Designing a minibinder against a Planctomycetia aspartate kinase

An exposed β-strand offers a binder backbone hydrogen bonds, but water can satisfy those too. This site, on aspartate kinase from a Planctomycetia bacterium, adds a second difficulty: the strand and its neighbouring helix and loops carry many acidic side chains and a few lysines, all costly to strip of water.

Target sequence: MEKPLITGVTYDTNQVKISIFELEDKPGIAASLFRKFAENDINIDLIVQNVSEKNQASISVTIKNEDLSVVKRVLDELDQKHVEIDTDISKISIVGAGMQTHPGVAARMFELLAEKQINIEMISTSPIRISCVIRKTNAREAVKVLHQGFDID

Starting binder, 65 residues: MRYRANITLLAYNENGEVAKEIIRGLRSDDLAELKDAARKVVDGLRRQARGYHSYKIVLLIYVEN

A model of the two together, with the target as the first chain:
Amino acid sequence: MEKPLITGVTYDTNQVKISIFELEDKPGIAASLFRKFAENDINIDLIVQNVSEKNQASISVTIKNEDLSVVKRVLDELDQKHVEIDTDISKISIVGAGMQTHPGVAARMFELLAEKQINIEMISTSPIRISCVIRKTNAREAVKVLHQGFDID
Amino acid sequence: MRYRANITLLAYNENGEVAKEIIRGLRSDDLAELKDAARKVVDGLRRQARGYHSYKIVLLIYVEN
């Protein structure tokens, strides 16, 4: 039986959230979009897709600041009608091992952030990392509460 | 005749850096209809911008041939 080992809390303020609204809700739309990003060497970090009523979808991604101008050009070429760009975010991550066998780790992270009234805008998980996108102004407090809450040195 | 409106909100933080940018594109064959839709978009952007230190909204309307 493997115990989780949380070894650190990291943050990254070199992140921009790009939200693309009013996408057609049909197969292939996301693939076309991300193929175009790949053709322009844009590395996507986090991806969230939401489906709203009325057969429309939205996709939010995070990118590095240096890719913003290229992403804007690509989205203009694709004639995207509603794009929102938010640079006032930070990605906060806890890093460790054994997370895949301890499902409560994510819940604890979210509880700790909630205790400080820190809203989570995007979430990504892997066996060794849980990442949350939050308002940039909350990054220092988030690091502190997570570092203390997971008993990290 | 086709008309197009491009609307951009730039919202700034207290350091003068762009914190939020919203880009909207509208099209219509009826100019009056387009202007009304654009006005509604601009009004909504003003409401969204109230949480920022300052902001700018740019509206461009032109003919697409």

Every structure and outcome here came from computer prediction, and none from an experiment.

The binder's second strand initially paired with the target from Lys81 to Thr87. A script made substitutions in the best design so far, called the template, and each candidate was compared with that template. All substitutions were in the binder.

(1) A19Q/I23T/R27Y changed three second-strand residues. Ala19 and Ile23 had made backbone hydrogen bonds with target Thr87 and Val83, and Arg27 a salt bridge with target Asp79. The candidate ranked far lower, and no reliable binding arrangement emerged. Losing the charge pair and putting a smaller, polar residue at 23 may both have contributed.

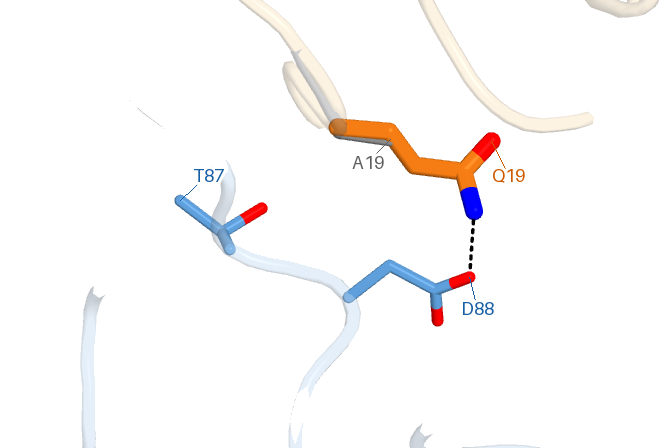
A19Q near target Thr87 and Asp88; in all close-ups the old side chain is gray, the new one orange and the target's residues blue. In every panel, a dashed line is a polar contact in that particular model; a bond that most other predictions lack is treated as absent in the text.

(2) In R4Q/K20P/R24Y, the outgoing Arg4, Lys20 and Arg24 had formed salt bridges with target Asp79, Glu84 and Glu22, respectively. The combination was predicted to be severely damaging, leaving the binder's placement uncertain. Three positive charges were gone, and proline, which lacks an amide hydrogen, probably distorted the pairing strand.

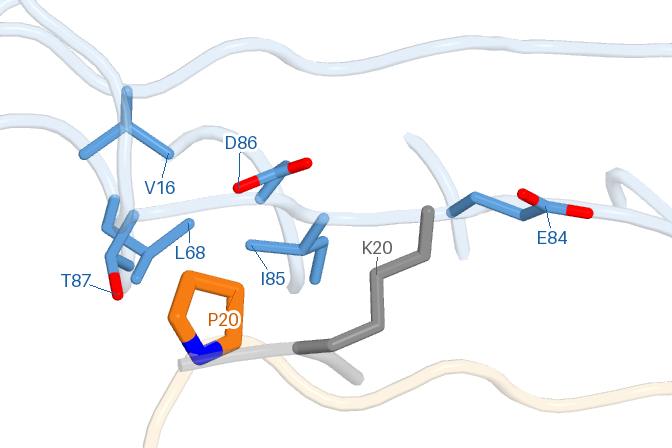
K20P overlaid on the template pose, near target Glu84, Ile85 and Asp86.

(3) R4Y/K20N/E21Y replaced Arg4 and Lys20 along with Glu21, which had bridged to target Lys72 and both packed against and backbone-bonded to target Ile85. It was far inferior by the score and gave no dependable complex. Neutral side chains could not have preserved the three salt bridges, a plausible cause.

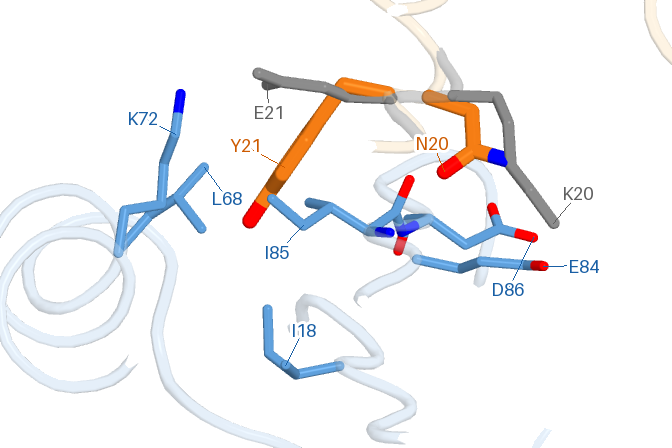
E21Y and K20N overlaid on the template pose, near target Lys72, Glu84, Ile85 and Asp86.

(4) L10V/A19D/G25T altered Leu10, which had no persistent target contact, and Ala19 and Gly25, whose backbones bonded to target Thr87 and Lys81. The ranking fell sharply, and the binder could not be placed with confidence. Asp19 may have been repelled by target Asp88, and aspartate is also a poor strand former.

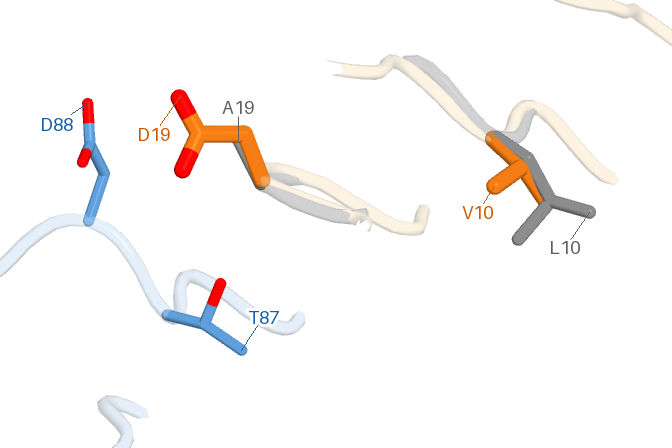
A19D and L10V overlaid on the template pose, with target Thr87 and Asp88.

(5) K20F/I23Q exchanged Lys20, which lay against target Glu84 and Asp86, and Ile23, the backbone partner of target Val83. This pair was predicted to be very damaging, with no trustworthy pose. Phenylalanine offered the acids neither a charge nor a hydrogen-bond donor, while glutamine may have suited the surroundings of Val83 poorly.

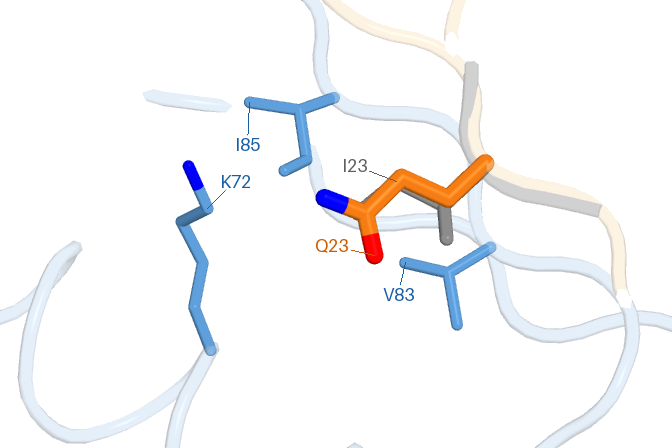
I23Q overlaid on the template pose, near target Lys72, Val83 and Ile85.

(6) E21H/R27H/Q48G removed the binder's partners for target Lys72 and Asp79, plus helical Gln48, which only grazed target Glu84. The candidate ranked much lower and its docking was unresolved. Histidine, mostly neutral, likely replaced neither charge, and glycine may have loosened the helix.

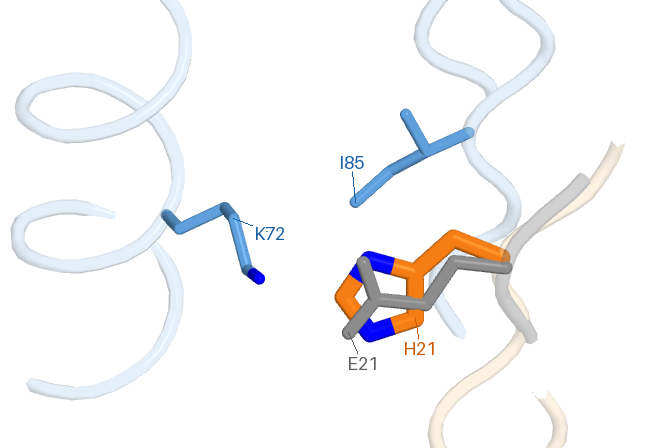
E21H overlaid on the template pose, near target Lys72 and Ile85.

(7) R4K/E21D kept the charges of the residues that paired with target Asp79 and Lys72. By the score it was greatly inferior, again without a credible pose. Both replacements were shorter, suggesting that reach mattered as well as charge, although neither was tested alone.

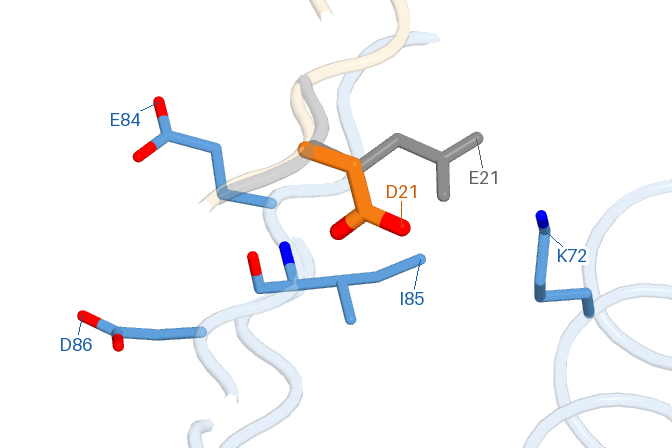
E21D overlaid on the template pose, near target Lys72, Glu84, Ile85 and Asp86.

(8) K20I/R24T/G25T put β-branched residues in place of Lys20, paired with target Glu84; Arg24, touching target Glu22 and His82; and Gly25, bonded to target Lys81. It ranked far below the template, with no well-defined complex. Such residues generally favor strands, but that apparently did not offset losing two cations beside an acidic surface.

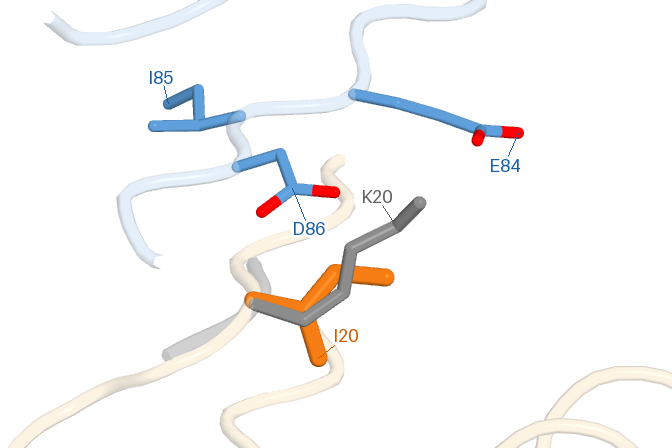
K20I overlaid on the template pose, near target Glu84, Ile85 and Asp86.

(9) A19V/G25R/L59V enlarged the backbone partners of target Thr87 and Lys81 and trimmed Leu59, which had no lasting target contact. The set was predicted to be advantageous and became the template. Val19 kept its strand pairing and packed against target Asp88. Arg25 also stayed paired, while lying against target Asp76 and Asp79, forming a salt bridge with Asp76 and hydrogen-bonding to the Gln80 backbone. Filling this acidic patch was the likeliest benefit, though the substitutions were not separated.

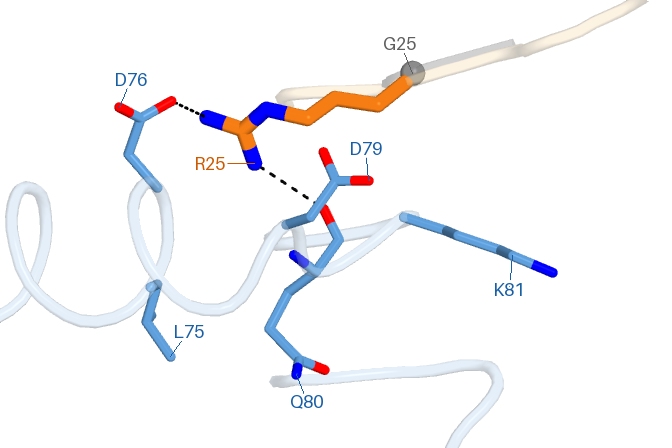
G25R near target Asp76, Asp79, Gln80 and Lys81.

(10) E21N/R24F/R25S neutralized the residues bridging to target Lys72, Glu22 and Asp76. The candidate was much inferior by the score, and the model found no convincing placement. Asparagine and serine probably lacked both the charge and the length to maintain the links to the target's helix.

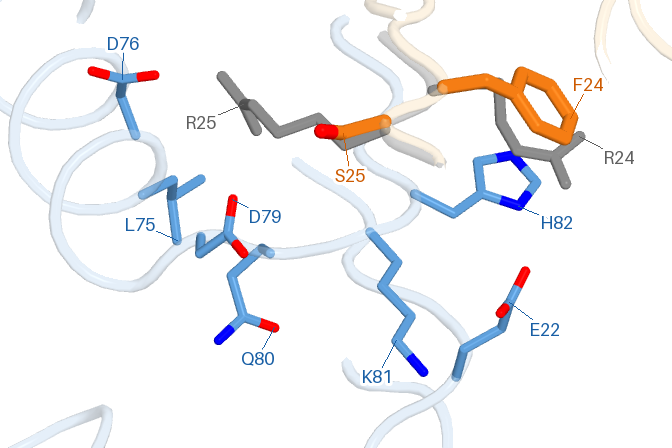
R25S and R24F overlaid on the template pose, near target Glu22, Asp76, Asp79 and His82.

(11) K20Y/H53F replaced Lys20, by then bridging to both target Glu84 and Asp86, and His53, which made no regular contact. The pair was predicted to be tolerated, ranking about level, so the template stayed. Tyr20 hydrogen-bonded to Glu84 and packed along Glu84, Ile85 and Asp86. Its hydroxyl and broad ring seemed to compensate for the lost charge.

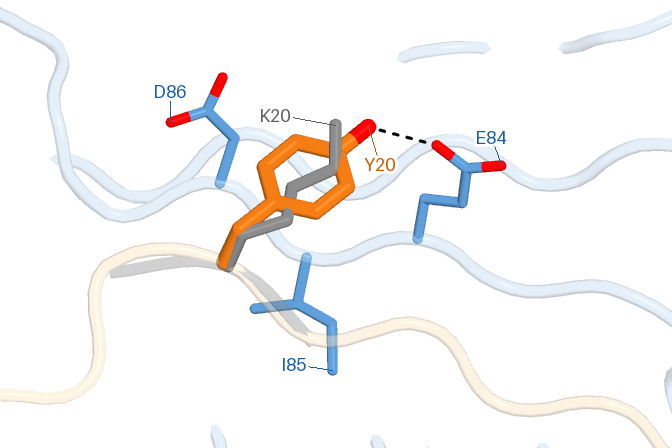
K20Y near target Glu84, Ile85 and Asp86.

(12) I23Q/R24M/R25T changed consecutive residues that had engaged target Val83, Glu22 and His82, and the Asp76 patch. Heavy damage was predicted, and the binding geometry was indeterminate. Removing both arginines could have explained this, as could the return of glutamine at 23.

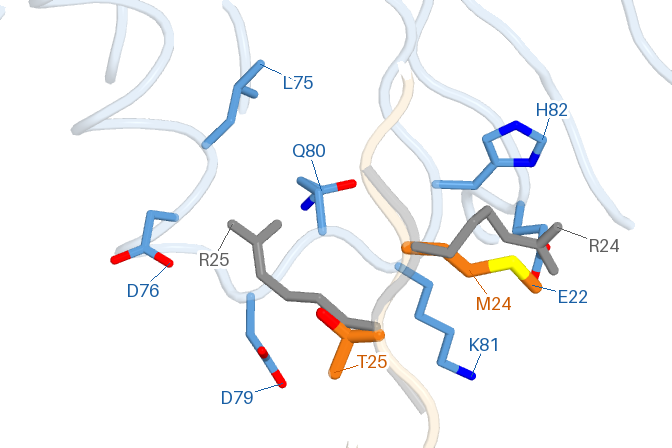
R24M and R25T overlaid on the template pose, near target Glu22, Asp76, Asp79 and His82.

(13) K20Y/L60E again replaced the lysine beside target Glu84 and Asp86, this time with Leu60, which had no stable target contact. The ranking was essentially unchanged and the template was retained. Tyr20 repeated its hydrogen bond and packing, while Glu60 did not engage the target. This supported the idea that tyrosine was a roughly even trade for lysine.

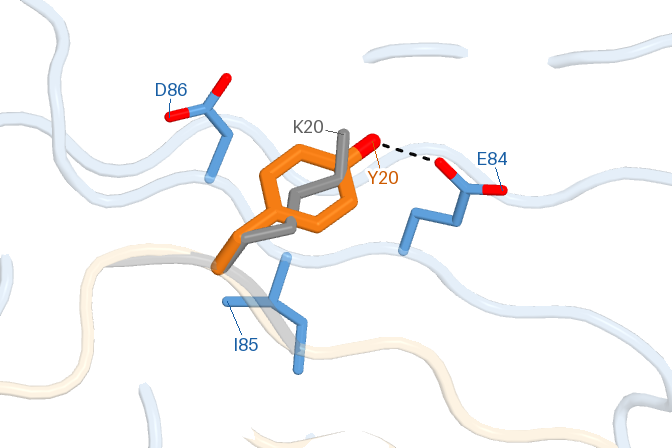
K20Y with target Glu84, Ile85 and Asp86.

(14) E21L/I22V/I23L altered the middle of the strand, where Glu21 paired with target Lys72, Ile22 rested on target Glu84 and Ile23 bonded to target Val83. The result ranked far lower. Backbone pairing survived and Leu23 packed against Val83, but the pose shifted, the Lys72 salt bridge vanished and binder Arg25 stopped packing against target Asp76 and Asp79. Strand pairing and hydrophobic contact apparently could not make up for those losses.

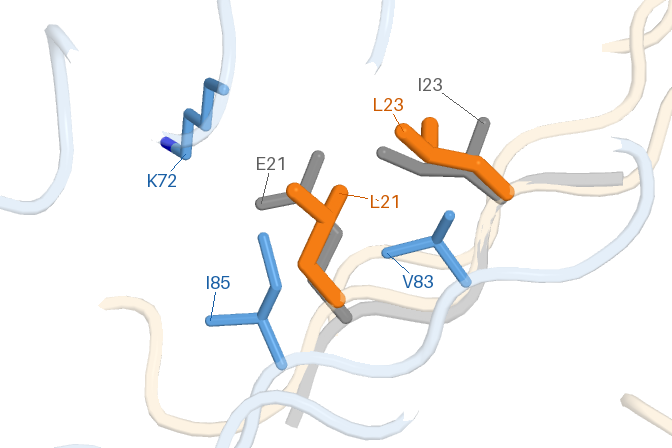
E21L and I23L near target Lys72, Val83 and Ile85.

(15) K20Y/I23F/Q48K changed the partner of target Glu84 and Asp86, the backbone partner of target Val83, and the glutamine at the fringe of Glu84. It was superior by the score and became the template. Tyr20 hydrogen-bonded to Glu84, Phe23 kept the Val83 pairing, and Lys48 only brushed Glu84. Binder Arg25 gained a salt bridge with target Asp79 and packing on Lys81, but lost its packing on Asp76 and Asp79 and its Gln80 bond. Since K20Y had appeared neutral twice, Phe23 or Lys48 probably contributed, perhaps with Lys48 restoring positive charge near Glu84.

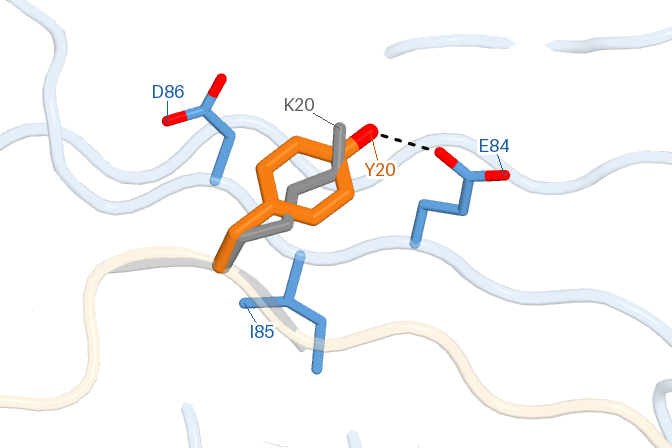
K20Y beside target Glu84, Ile85 and Asp86.

(16) N6D/L60E added acids to the binder's first and third strands, where neither old residue had touched the target consistently. This candidate ranked higher and was adopted as the template. Neither new residue engaged the target, though binder Tyr20 gained packing on target Ile85. The contacts did not really explain the improvement, which may have arisen within the binder's own sheet.

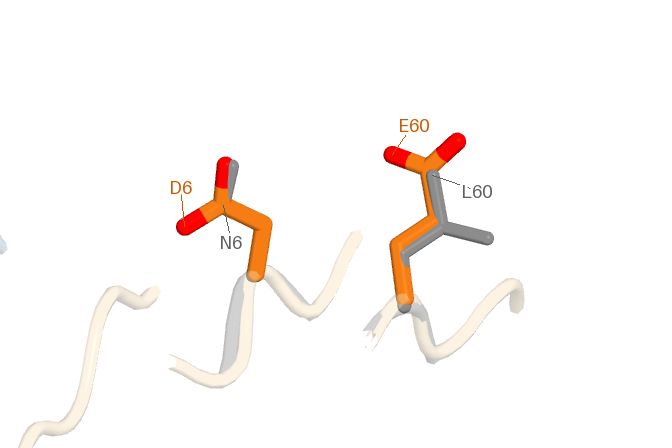
N6D and L60E, with no target residue close enough to be drawn.

(17) F23Q/K48H replaced Phe23, backbone-bonded to target Val83, and Lys48, which in this template formed a salt bridge with target Glu84. The substitutions were predicted to be highly damaging, and no secure pose remained. Histidine likely gave up the bridge. Every candidate with a polar residue at 23 had fared badly, hinting at a hydrophobic preference, though each carried other changes.

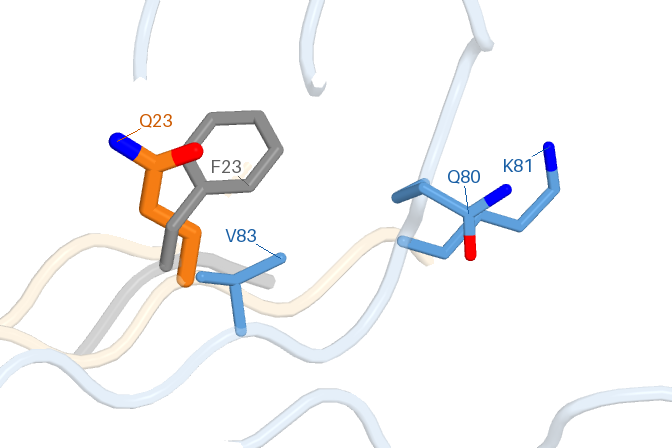
F23Q near target Gln80, Lys81 and Val83.

(18) Y20V/R24Q/R25K changed Tyr20, spread over target Glu84 to Asp86; Arg24, now just resting on target His82; and Arg25, bridging to target Asp76 and Asp79. The candidate was far inferior by the score. Lys25 kept both salt bridges but lost the Lys81 packing, and Gln24 still touched His82. Val20 packed only on Asp86, and binder Val18 lost its hydrogen bond to target Thr87. Although binder Phe23 gained packing on target Lys72 and Ile85, the thinner contact around position 20 may have outweighed it.

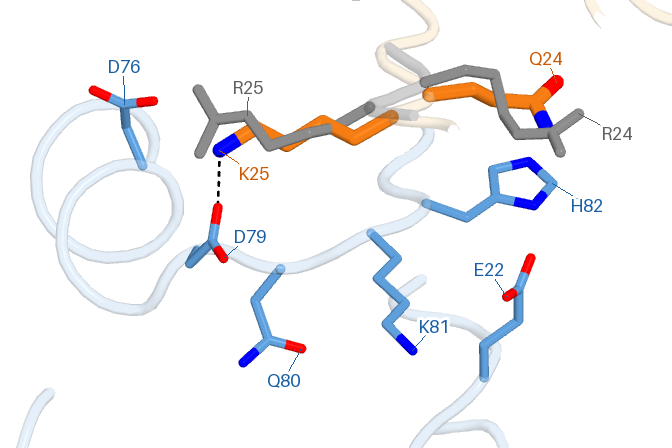
R25K and R24Q near target Glu22, Asp76, Asp79 and His82.

The best design was candidate 16, carrying N6D/A19V/K20Y/I23F/G25R/Q48K/L59V/L60E. It ranked far higher than the starting binder, and its interface was predicted with confidence.

Final sequence: MRYRADITLLAYNENGEVVYEIFRRLRSDDLAELKDAARKVVDGLRRKARGYHSYKIVVEIYVEN

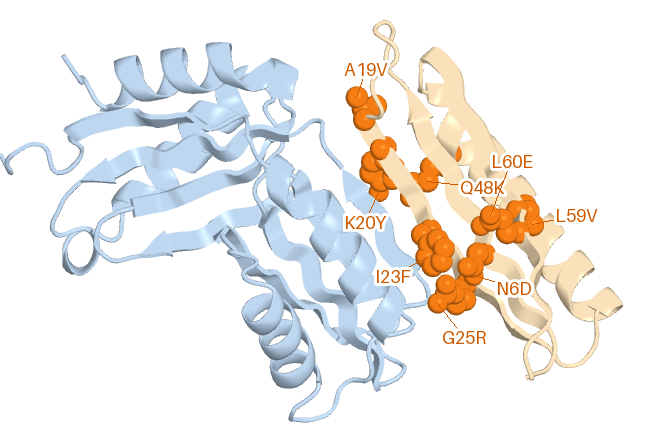
The final complex, with the target pale blue, the binder pale orange and side chains that differ from the start as orange spheres.

The predictions favored a binder strand whose positions 19, 21, 23 and 25 paired with the backbone of target Thr87, Ile85, Val83 and Lys81. Along it, they favored valine or alanine at 19, tyrosine or lysine at 20 over target Glu84 and Asp86, glutamate at 21 to reach target Lys72, and phenylalanine or isoleucine at 23. Positive side chains suited the target's acids: Arg25 for Asp76 and Asp79, Arg27 for Asp79, and Lys48 for Glu84. Binder Ile22 and Arg24 supplied packing on target Glu84 and His82.

The predictions argued against proline in the pairing strand, an acid at 19, polar residues at 23, shortening or neutralizing Glu21, and stripping arginines from 24, 25 or 27. Because substitutions always came in groups, these preferences remained inferences about each position.